# Nanobody variants against a DUF1795 domain-containing protein

The target was a bacterial DUF1795 domain-containing protein.

Target sequence: MPKFQGSGFAIEFPEQCIDASVYTFAFPAMGNDSPYMTIRVEKRSEAPDLKALVNQEMEALSDKVEAFQLISQAVGKRSGADGIMSICEWGEGPARVRQKLLLMLQCGETVHLYKLSAISLAANQVATDPLFDQLFRSFTPNAIQLP

Starting nanobody, with both chains numbered sequentially: EVQLVESGGGVVQPGGSLRLSCAASGFTISEHIMYWYRQAAGIERELIASIWIFGGKIYVKSVKGRFTISRDNSENTMYLQMNSLRAEDTGLYYCAKTEYGGISIDSIVPDYPDYWGQGTLVTVSS

Backbone model:
């Protein structure tokens, strides 16, 4: 395994090690809400069926939470990557959670699956929807290489 | 014109089976998240099953394993197969659809159920 360069550190891992890092970005508290986003990238040997994968992940979540409801799904492409965005909610009353989940699949020399999850209280949707929508629109698989 | 027409309700004994249909017109069901709700007398409608744009399905725990949601996109029709019916399943059954459907990932918004059919009555009694 080549050297892993983190923010403010470096470490060498054995070849067998798999990078399962999750980037987590917490936003300033909004009253009783602490909105956050996670981003992970998975290297895959074969391209998964993205529609089946999103169904598997949402069905699995529905088994772990109460009052799950999927309330939106859309497909599209960005920078050549196929994407599926899902919006779901779960839980009861003031603790009801909203999750926006973006899966994107980039098939190049290797296959990369991007998973972006944005989580907030459903009651704060007026504030958090525009924030997360802007962030999702800015997400670019295959980040630009500078000269 | 958007329409949802439920059918297939009736009177059945406990342990029996019914198949409900939701015939849709004025929109394409595969572009929407579709739902089955039920309403017992004096109670708010409860979501019991949904089928998603890409064919994923969920059920509430009280019906999981007994009910099966499905759709036939060529007939623009959704179904609910109800097996092992219990008295508690008595109620008015509605299908519902999301408002927008067909949304792009760059413009996705929450798309709650906003249109219901008239309902079909299921009575489970000895």
């Amino acid at each position: 395994m080549p050297k892993f360069q983190g923010s403010g550190f470096a470490i060498e891992f054995p070849e067998q090690c798999i990078d399962a890092s999750v980037y987590t970005f917490a936003f300033p508290a909004m009253g009783n809400d602490s909105p956050y986003m996670t981003i992970r990238v998975e290297k895959r040997s074969e391209a998964p069926d993205l529609k089946a994968l999103v169904n598997q992940e949402m069905e699995a979540l529905s088994d772990k939470v109460e009052a799950f409801q999927l309330i939106s799904q859309a497909v599209g492409k960005r920078s050549g990557a196929d994407g599926i965005m899902s919006i779901c909610e779960w839980g009861e009353g003031p603790a009801r959670v909203r999750q926006k989940l973006l899966l994107m699949l980039q098939c190049g020399e290797t296959v990369h699956l991007y998973k972006l999850s944005a989580i907030s209280l459903a009651a704060n949707q007026v504030a958090t929807d525009p924030l997360f929508d802007q962030l999702f629109r800015s997400f670019t698989p295959n980040a630009i290489q500078l000269p | 014109e958007v329409q949802l027409v439920e059918s297939g309700g009736g009177v059945v004994q406990p342990g029996g089976s019914l198949r409900l249909s939701c015939a849709a017109s004025g929109f394409t069901i595969s572009e929407h998240i579709m739902y089955w709700y039920r309403q017992a007398a004096g109670i708010e409608r409860e979501l019991i099953a949904s089928i998603w744009i890409f064919g994923g399905k969920i059920y509430v725990k009280s019906v999981k394993g007994r009910f099966t949601i499905s759709r036939d996109n060529s007939e623009n029709t959704m179904y609910l197969q109800m097996n092992s019916l219990r008295a508690e399943d008595t109620g008015l059954y509605y299908c519902a659809k999301t408002e927008y459907g067909g949304i792009s990932i760059d413009s996705i918004v929450p798309d709650y159920p906003d249109y219901w059919g008239q309902g079909t009555l299921v009575t489970v009694s000895s």

All structures and outcomes here were computed rather than measured, so real binding may differ.

## F54E and S104M

The nanobody's F54, in CDR2, lay against target K51, V54, Q73, V75 and I84, with a backbone hydrogen bond to N55. In CDR3, S104 only grazed target A74 and V75. Binding-wise, the F54E/S104M variant was predicted to be severely impaired.

No reliable complex emerged. Putting a carboxylate into a largely hydrophobic patch was the likelier problem, although neither substitution was tested alone.

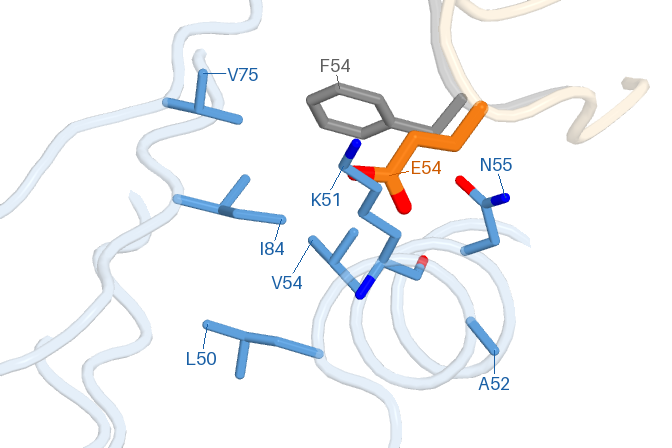
F54E laid onto the parent's pose, with the old side chain gray, the new one orange, and target residues including K51, V54, V75 and I84 blue. These views use one predicted model apiece and draw its polar contacts as dashes; the discussion ignores those that don't recur across predictions.

## K57G and D106L

K57 in CDR2 made a backbone hydrogen bond to target E59. D106 in CDR3 formed a salt bridge with target R78 and a backbone hydrogen bond to R137. The expected effect of K57G/D106L on affinity was strongly detrimental.

The variant could not be placed with confidence. Leucine cannot pair with arginine's charge, and glycine may have loosened CDR2, so either could have contributed.

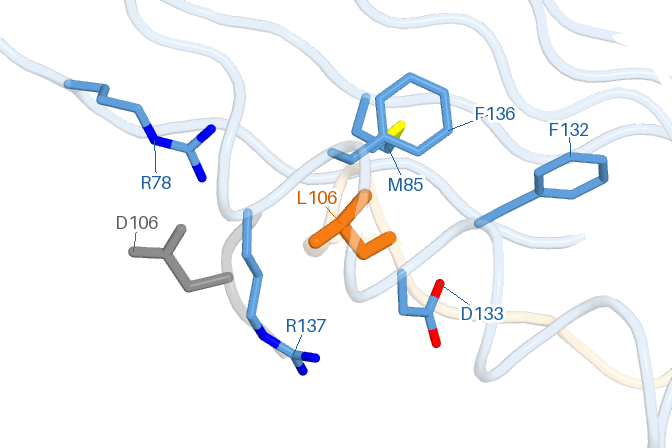
D106L overlaid on the parent's pose, near target R78, M85 and R137.

## D111N and Y112P

In CDR3, D111 shared a backbone-to-backbone hydrogen bond with target I71. Its neighbour Y112 rested on target I71 and E89 and hydrogen-bonded to E89, R98 and Q125. What D111N/Y112P did to predicted binding, relative to the parent sequence, was reduce it sharply.

There was no trustworthy pose to inspect. Proline was the more drastic change, and this parent may have depended on the tyrosine to reach that polar patch.

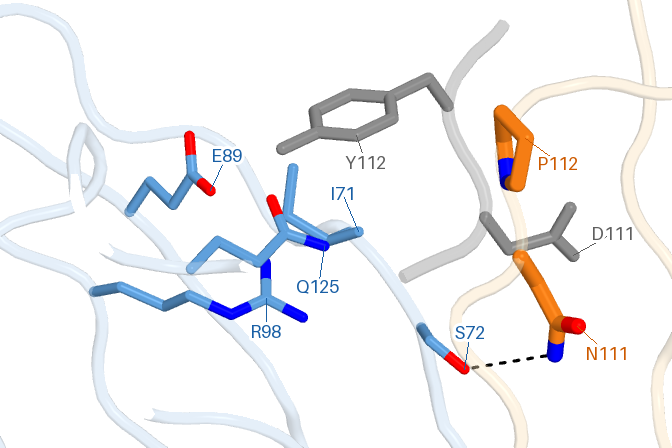
Y112P and D111N with target I71, S72, E89, R98 and Q125.

## K57Y and Y112Q

K57Y put a ring at the CDR2 position bonded to target E59, while Y112Q removed the CDR3 ring beside target I71, E89, R98 and Q125. In silico, affinity fell far below that of the parent sequence.

The binding mode was left uncertain. Glutamine can form hydrogen bonds but may have lacked tyrosine's reach, and a cost from K57Y could not be excluded.

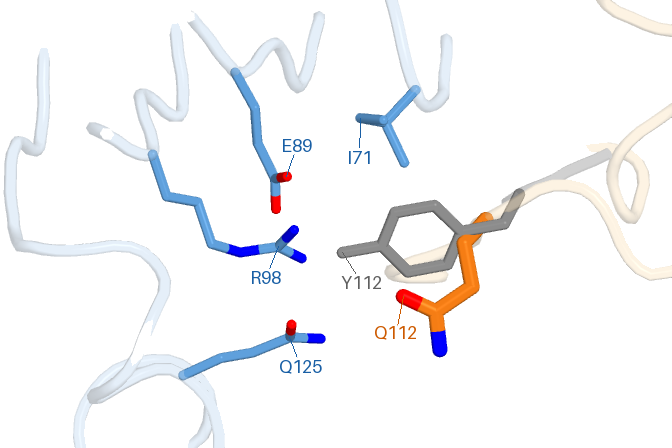
Y112Q with target I71, E89, R98 and Q125.

## Y35Q and I53T

Y35 in CDR1 touched target Q69 and hydrogen-bonded to the backbone of L70. I53 in CDR2 leaned on target Q73. Following Y35Q/I53T, the target was predicted to be bound much more weakly than by the parent sequence.

No dependable structure resulted. Both side chains became smaller and more polar, which perhaps removed too much packing along one target strand at once.

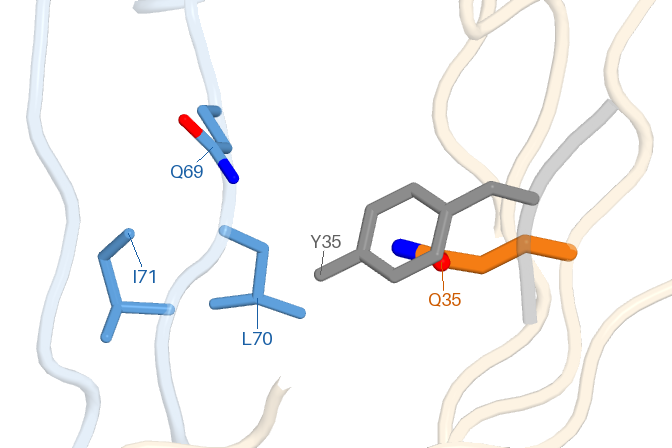
Y35Q with target Q69, L70 and I71.

## S104N and Y112W

Both substitutions fell in CDR3, where S104 skimmed target A74 and V75 and Y112 bonded to target E89, R98 and Q125. When S104N/Y112W was examined, modelled binding was greatly diminished.

New contacts could not be assigned. Tryptophan is bulkier than tyrosine and lacks its hydroxyl, so an aromatic ring alone may not have sufficed in this parent. S104N could also have played a part.

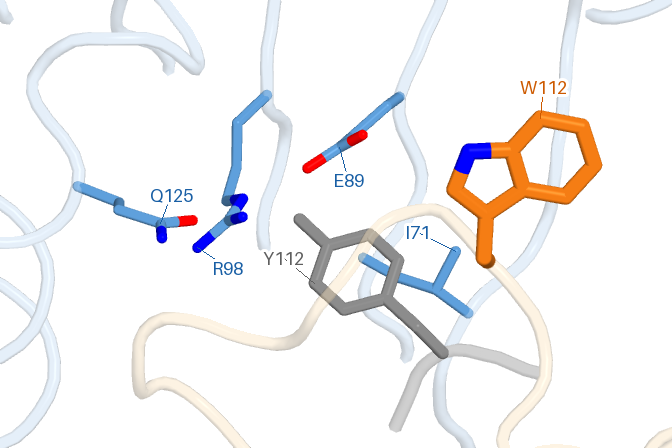
Y112W superimposed on the parent's pose, beside target I71, E89, R98 and Q125.

## I53T and V109F

I53 in CDR2 contacted target Q73, and V109 in CDR3 made a backbone hydrogen bond to target S72. In terms of predicted binding, the I53T/V109F variant was heavily impaired.

It had no well-defined placement. A bulky phenylalanine might have pushed CDR3 off the target strand. I53T had now appeared in two poor variants, but always with a partner, so its own cost remained unknown.

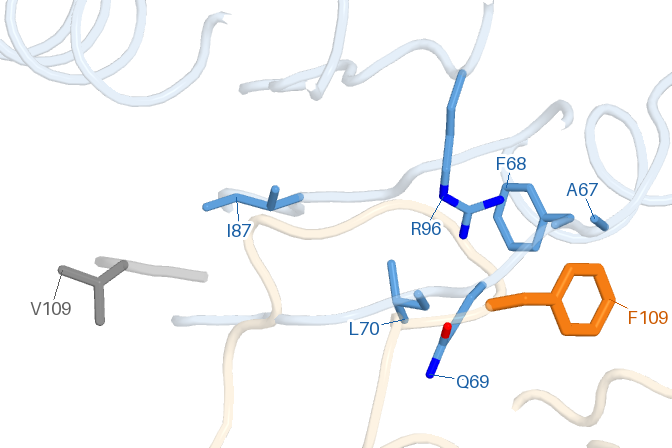
V109F laid onto the parent's pose, with target residues including F68, Q69, L70 and I87.

## I103Q

I103 in CDR3 made only glancing contact with the target strand from S72 to V75. The computed affinity of I103Q improved over the parent sequence, and this variant became the new parent.

Q103 hydrogen-bonded to target S72, and the nanobody's D111 gained a backbone hydrogen bond to the same serine. The amide probably helped by offering a polar partner where isoleucine had found little to pack against.

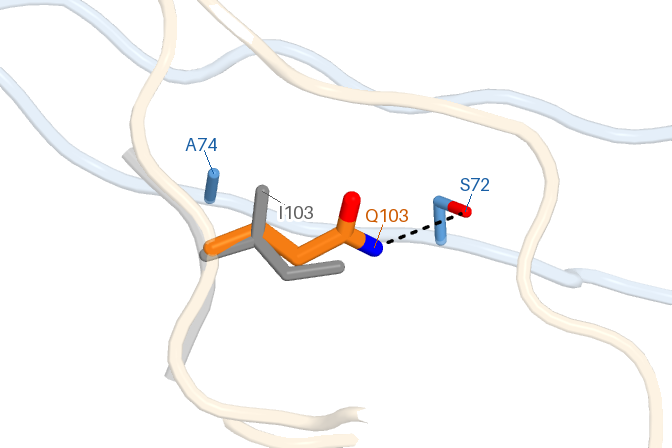
I103Q with target S72 and A74.

## G56Q and Y112N

G56 in CDR2 brushed target N55 and E59. Y112 in CDR3 still lay on target I71 and E89, bonding to E89 and R98. The predicted effect of G56Q/Y112N on affinity was highly detrimental.

No convincing complex was obtained. Asparagine may have been too short to replace tyrosine's link to target R98, or the CDR2 turn may have needed glycine's backbone freedom.

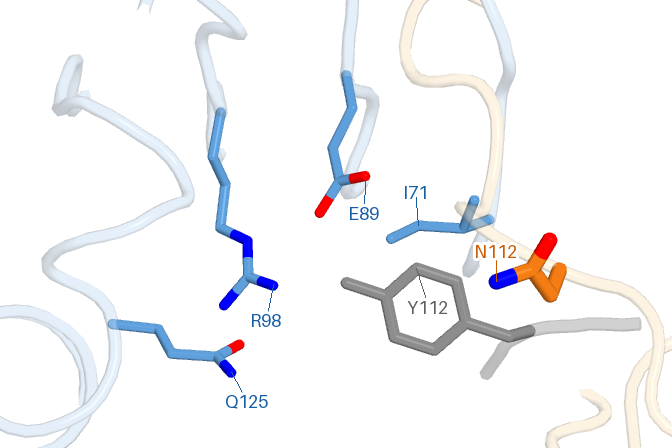
Y112N overlaid on the parent's pose, near target I71, E89, R98 and Q125.

## G55L and Q103I

G55 in CDR2 lightly touched target N55. Q103I restored the original CDR3 isoleucine in place of the glutamine bonded to target S72. What the pair did to modelled binding was cut it far below the parent's.

The pose was unresolved. The reversion presumably gave back the earlier gain, but the size of the drop also implicated G55L, perhaps because leucine fitted the turn poorly.

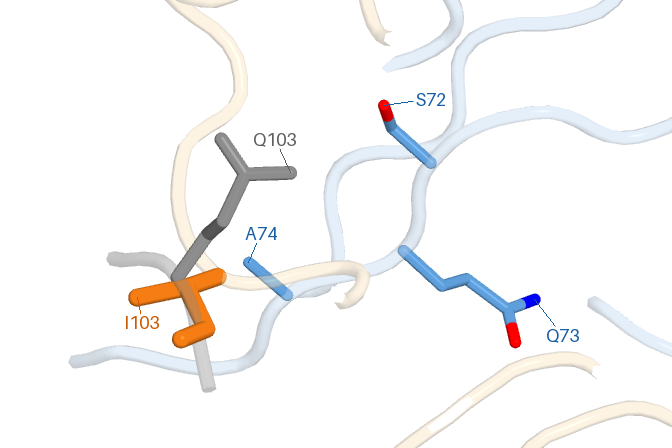
Q103I placed on the parent's pose, beside target S72, Q73 and A74.

## P110D and D111N

In CDR3, P110 sat against target I71, I87 and R98, while D111 made backbone hydrogen bonds with target I71 and S72. In silico, P110D/D111N improved affinity over the parent sequence, and both substitutions were carried forward.

D110 still touched target I71 and added a salt bridge to R98 and a hydrogen bond to Q125, despite the like charge of D129 nearby. N111 kept the backbone bond to target I71 and rested on S72. Nanobody Q103 and I105 gained backbone pairing with target V75, although I33, Y35 and L47 of the nanobody lost some packing.

The salt bridge was a plausible source of the gain, and neutralising position 111 may have helped by avoiding adjacent acids. Their contributions were not separated.

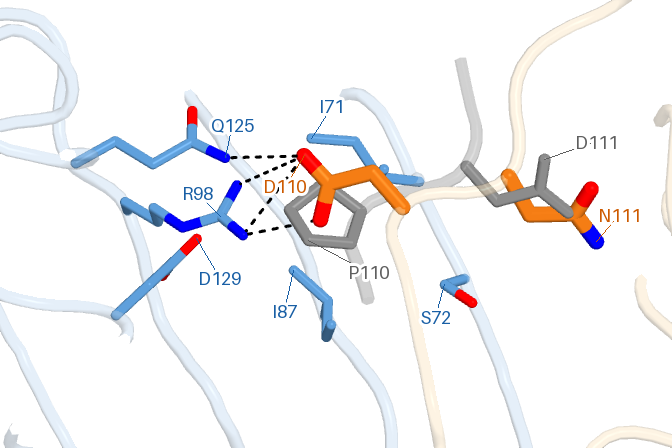
P110D and D111N with target residues including I71, S72, R98, Q125 and D129.

## I58S and G102L

I58 in CDR2 contacted target S62 and F68, whereas G102 in CDR3 had no consistent partner. Following I58S/G102L, the target was expected to be bound better than by the parent sequence, and this variant took over as parent.

S58 kept the contact with target F68, and L102 settled onto target A74 and V75. Nanobody Y37 gained a hydrogen bond to target Q69, and the CDR1 residues I33 and Y35 recovered their packing. Meanwhile, Q103 lost its bond to target S72, and N111 its backbone pairing with target I71. Covering a hydrophobic stretch of strand with leucine seemed the likeliest benefit, though I58S may have contributed.

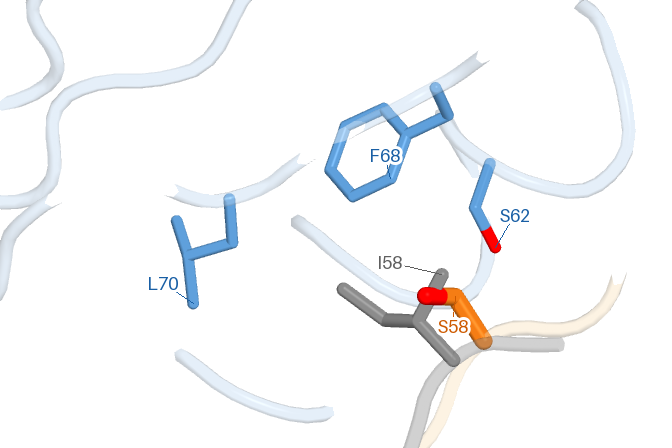
I58S with target S62, F68 and L70.

## E99K and Y112P

In CDR3, E99 made no lasting contact, while Y112 lay on target I71 and E89 and now hydrogen-bonded only to E89. When E99K/Y112P was examined, predicted binding was essentially unaffected, and the parent sequence was retained.

K99 found no steady partner either, and P112 merely grazed target I71. Every earlier replacement of Y112 had accompanied a large loss. Possibly D110, having taken over the bonds to target R98 and Q125, made the tyrosine dispensable, although compensation by E99K was not ruled out.

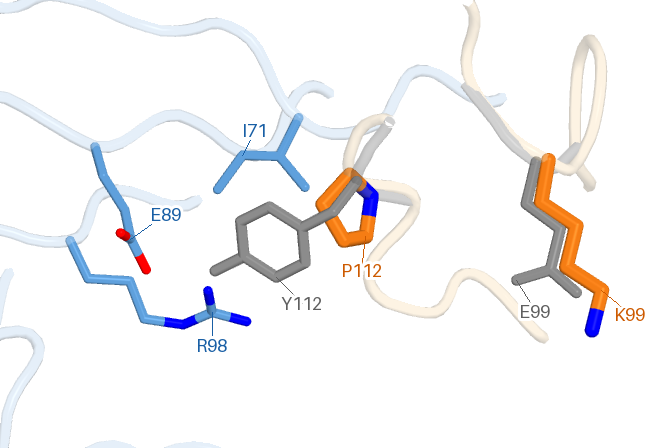
Y112P and E99K with target I71, E89 and R98.

## Y35M and Q103T

Y35 in CDR1 engaged target Q69 and the L70 backbone. Q103 in CDR3 touched target A74 and paired with the backbone of Q73 and V75. Binding-wise, Y35M/Q103T was predicted to be about unchanged, so neither substitution was kept.

M35 had no stable contact, and nanobody Y37 lost its bond to target Q69. T103 preserved the backbone bond with target V75. Position 103 apparently now worked mostly through its main chain, which threonine could also supply.

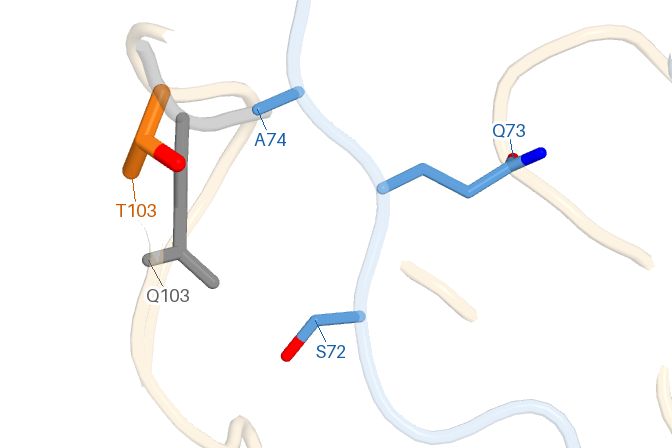
Q103T with target S72, Q73 and A74.

## Y35L and K57Q

Y35L replaced the CDR1 tyrosine that met target Q69 and L70, and K57Q uncharged the CDR2 residue bonded to target E59. No appreciable effect on affinity was expected, and the parent sequence stayed.

L35 made no steady contact, while Q57 kept the backbone hydrogen bond, which suggested that lysine's charge was unnecessary. The added CDR3 contacts may have let this parent spare Y35.

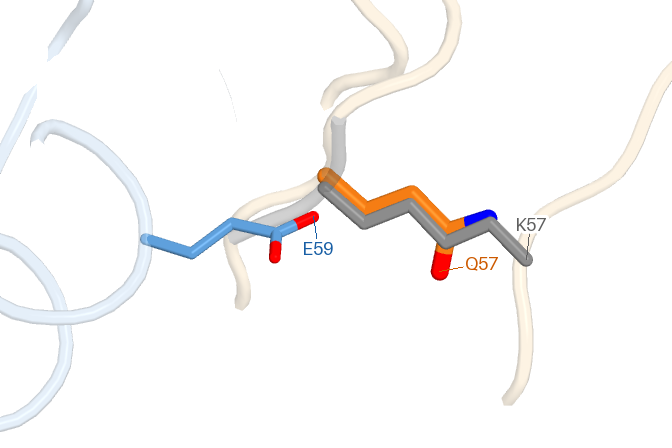
K57Q with target E59.

## The final sequence

The best design carried I58S, G102L, I103Q, P110D and D111N. Its predicted binding was far better than that of the starting nanobody, and its interface was modelled with confidence.

Final sequence: EVQLVESGGGVVQPGGSLRLSCAASGFTISEHIMYWYRQAAGIERELIASIWIFGGKSYVKSVKGRFTISRDNSENTMYLQMNSLRAEDTGLYYCAKTEYGLQSIDSIVDNYPDYWGQGTLVTVSS

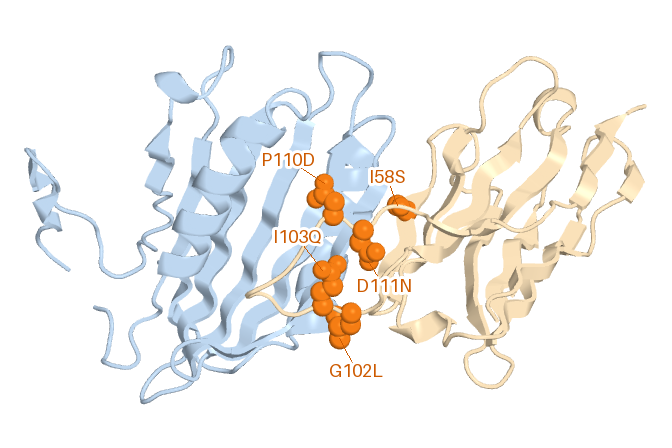
The whole final complex, with the target pale blue, the nanobody pale orange, and side chains that differ from the start as orange spheres.

## What this target wants from a binder

The predictions favored a CDR3 running along the target's I71 to G76 strand, held by backbone hydrogen bonds from nanobody positions 103, 105, 109 and 111. Hydrophobic L102, I105 and I108 together covered target A74, V75, M85 and I87. At nanobody position 103, glutamine beat isoleucine, and threonine was later tolerated. Acidic side chains at 106 and 110 matched target R78 and R98.

In CDR2, the favored designs kept aromatic W52 and F54 against the target's helix and adjoining strand, with glycines at 55 and 56. Serine sufficed at nanobody position 58, and positions 35, 57 and 112 accepted substitutions in the final background.

The predictions argued against a charge at 54, bulk at 55, 56 or 109, loss of the acid at 106, and removal of Y112 while nothing else bonded to target R98. Each of these cautions came from paired substitutions, so the blame on any single position remained an inference.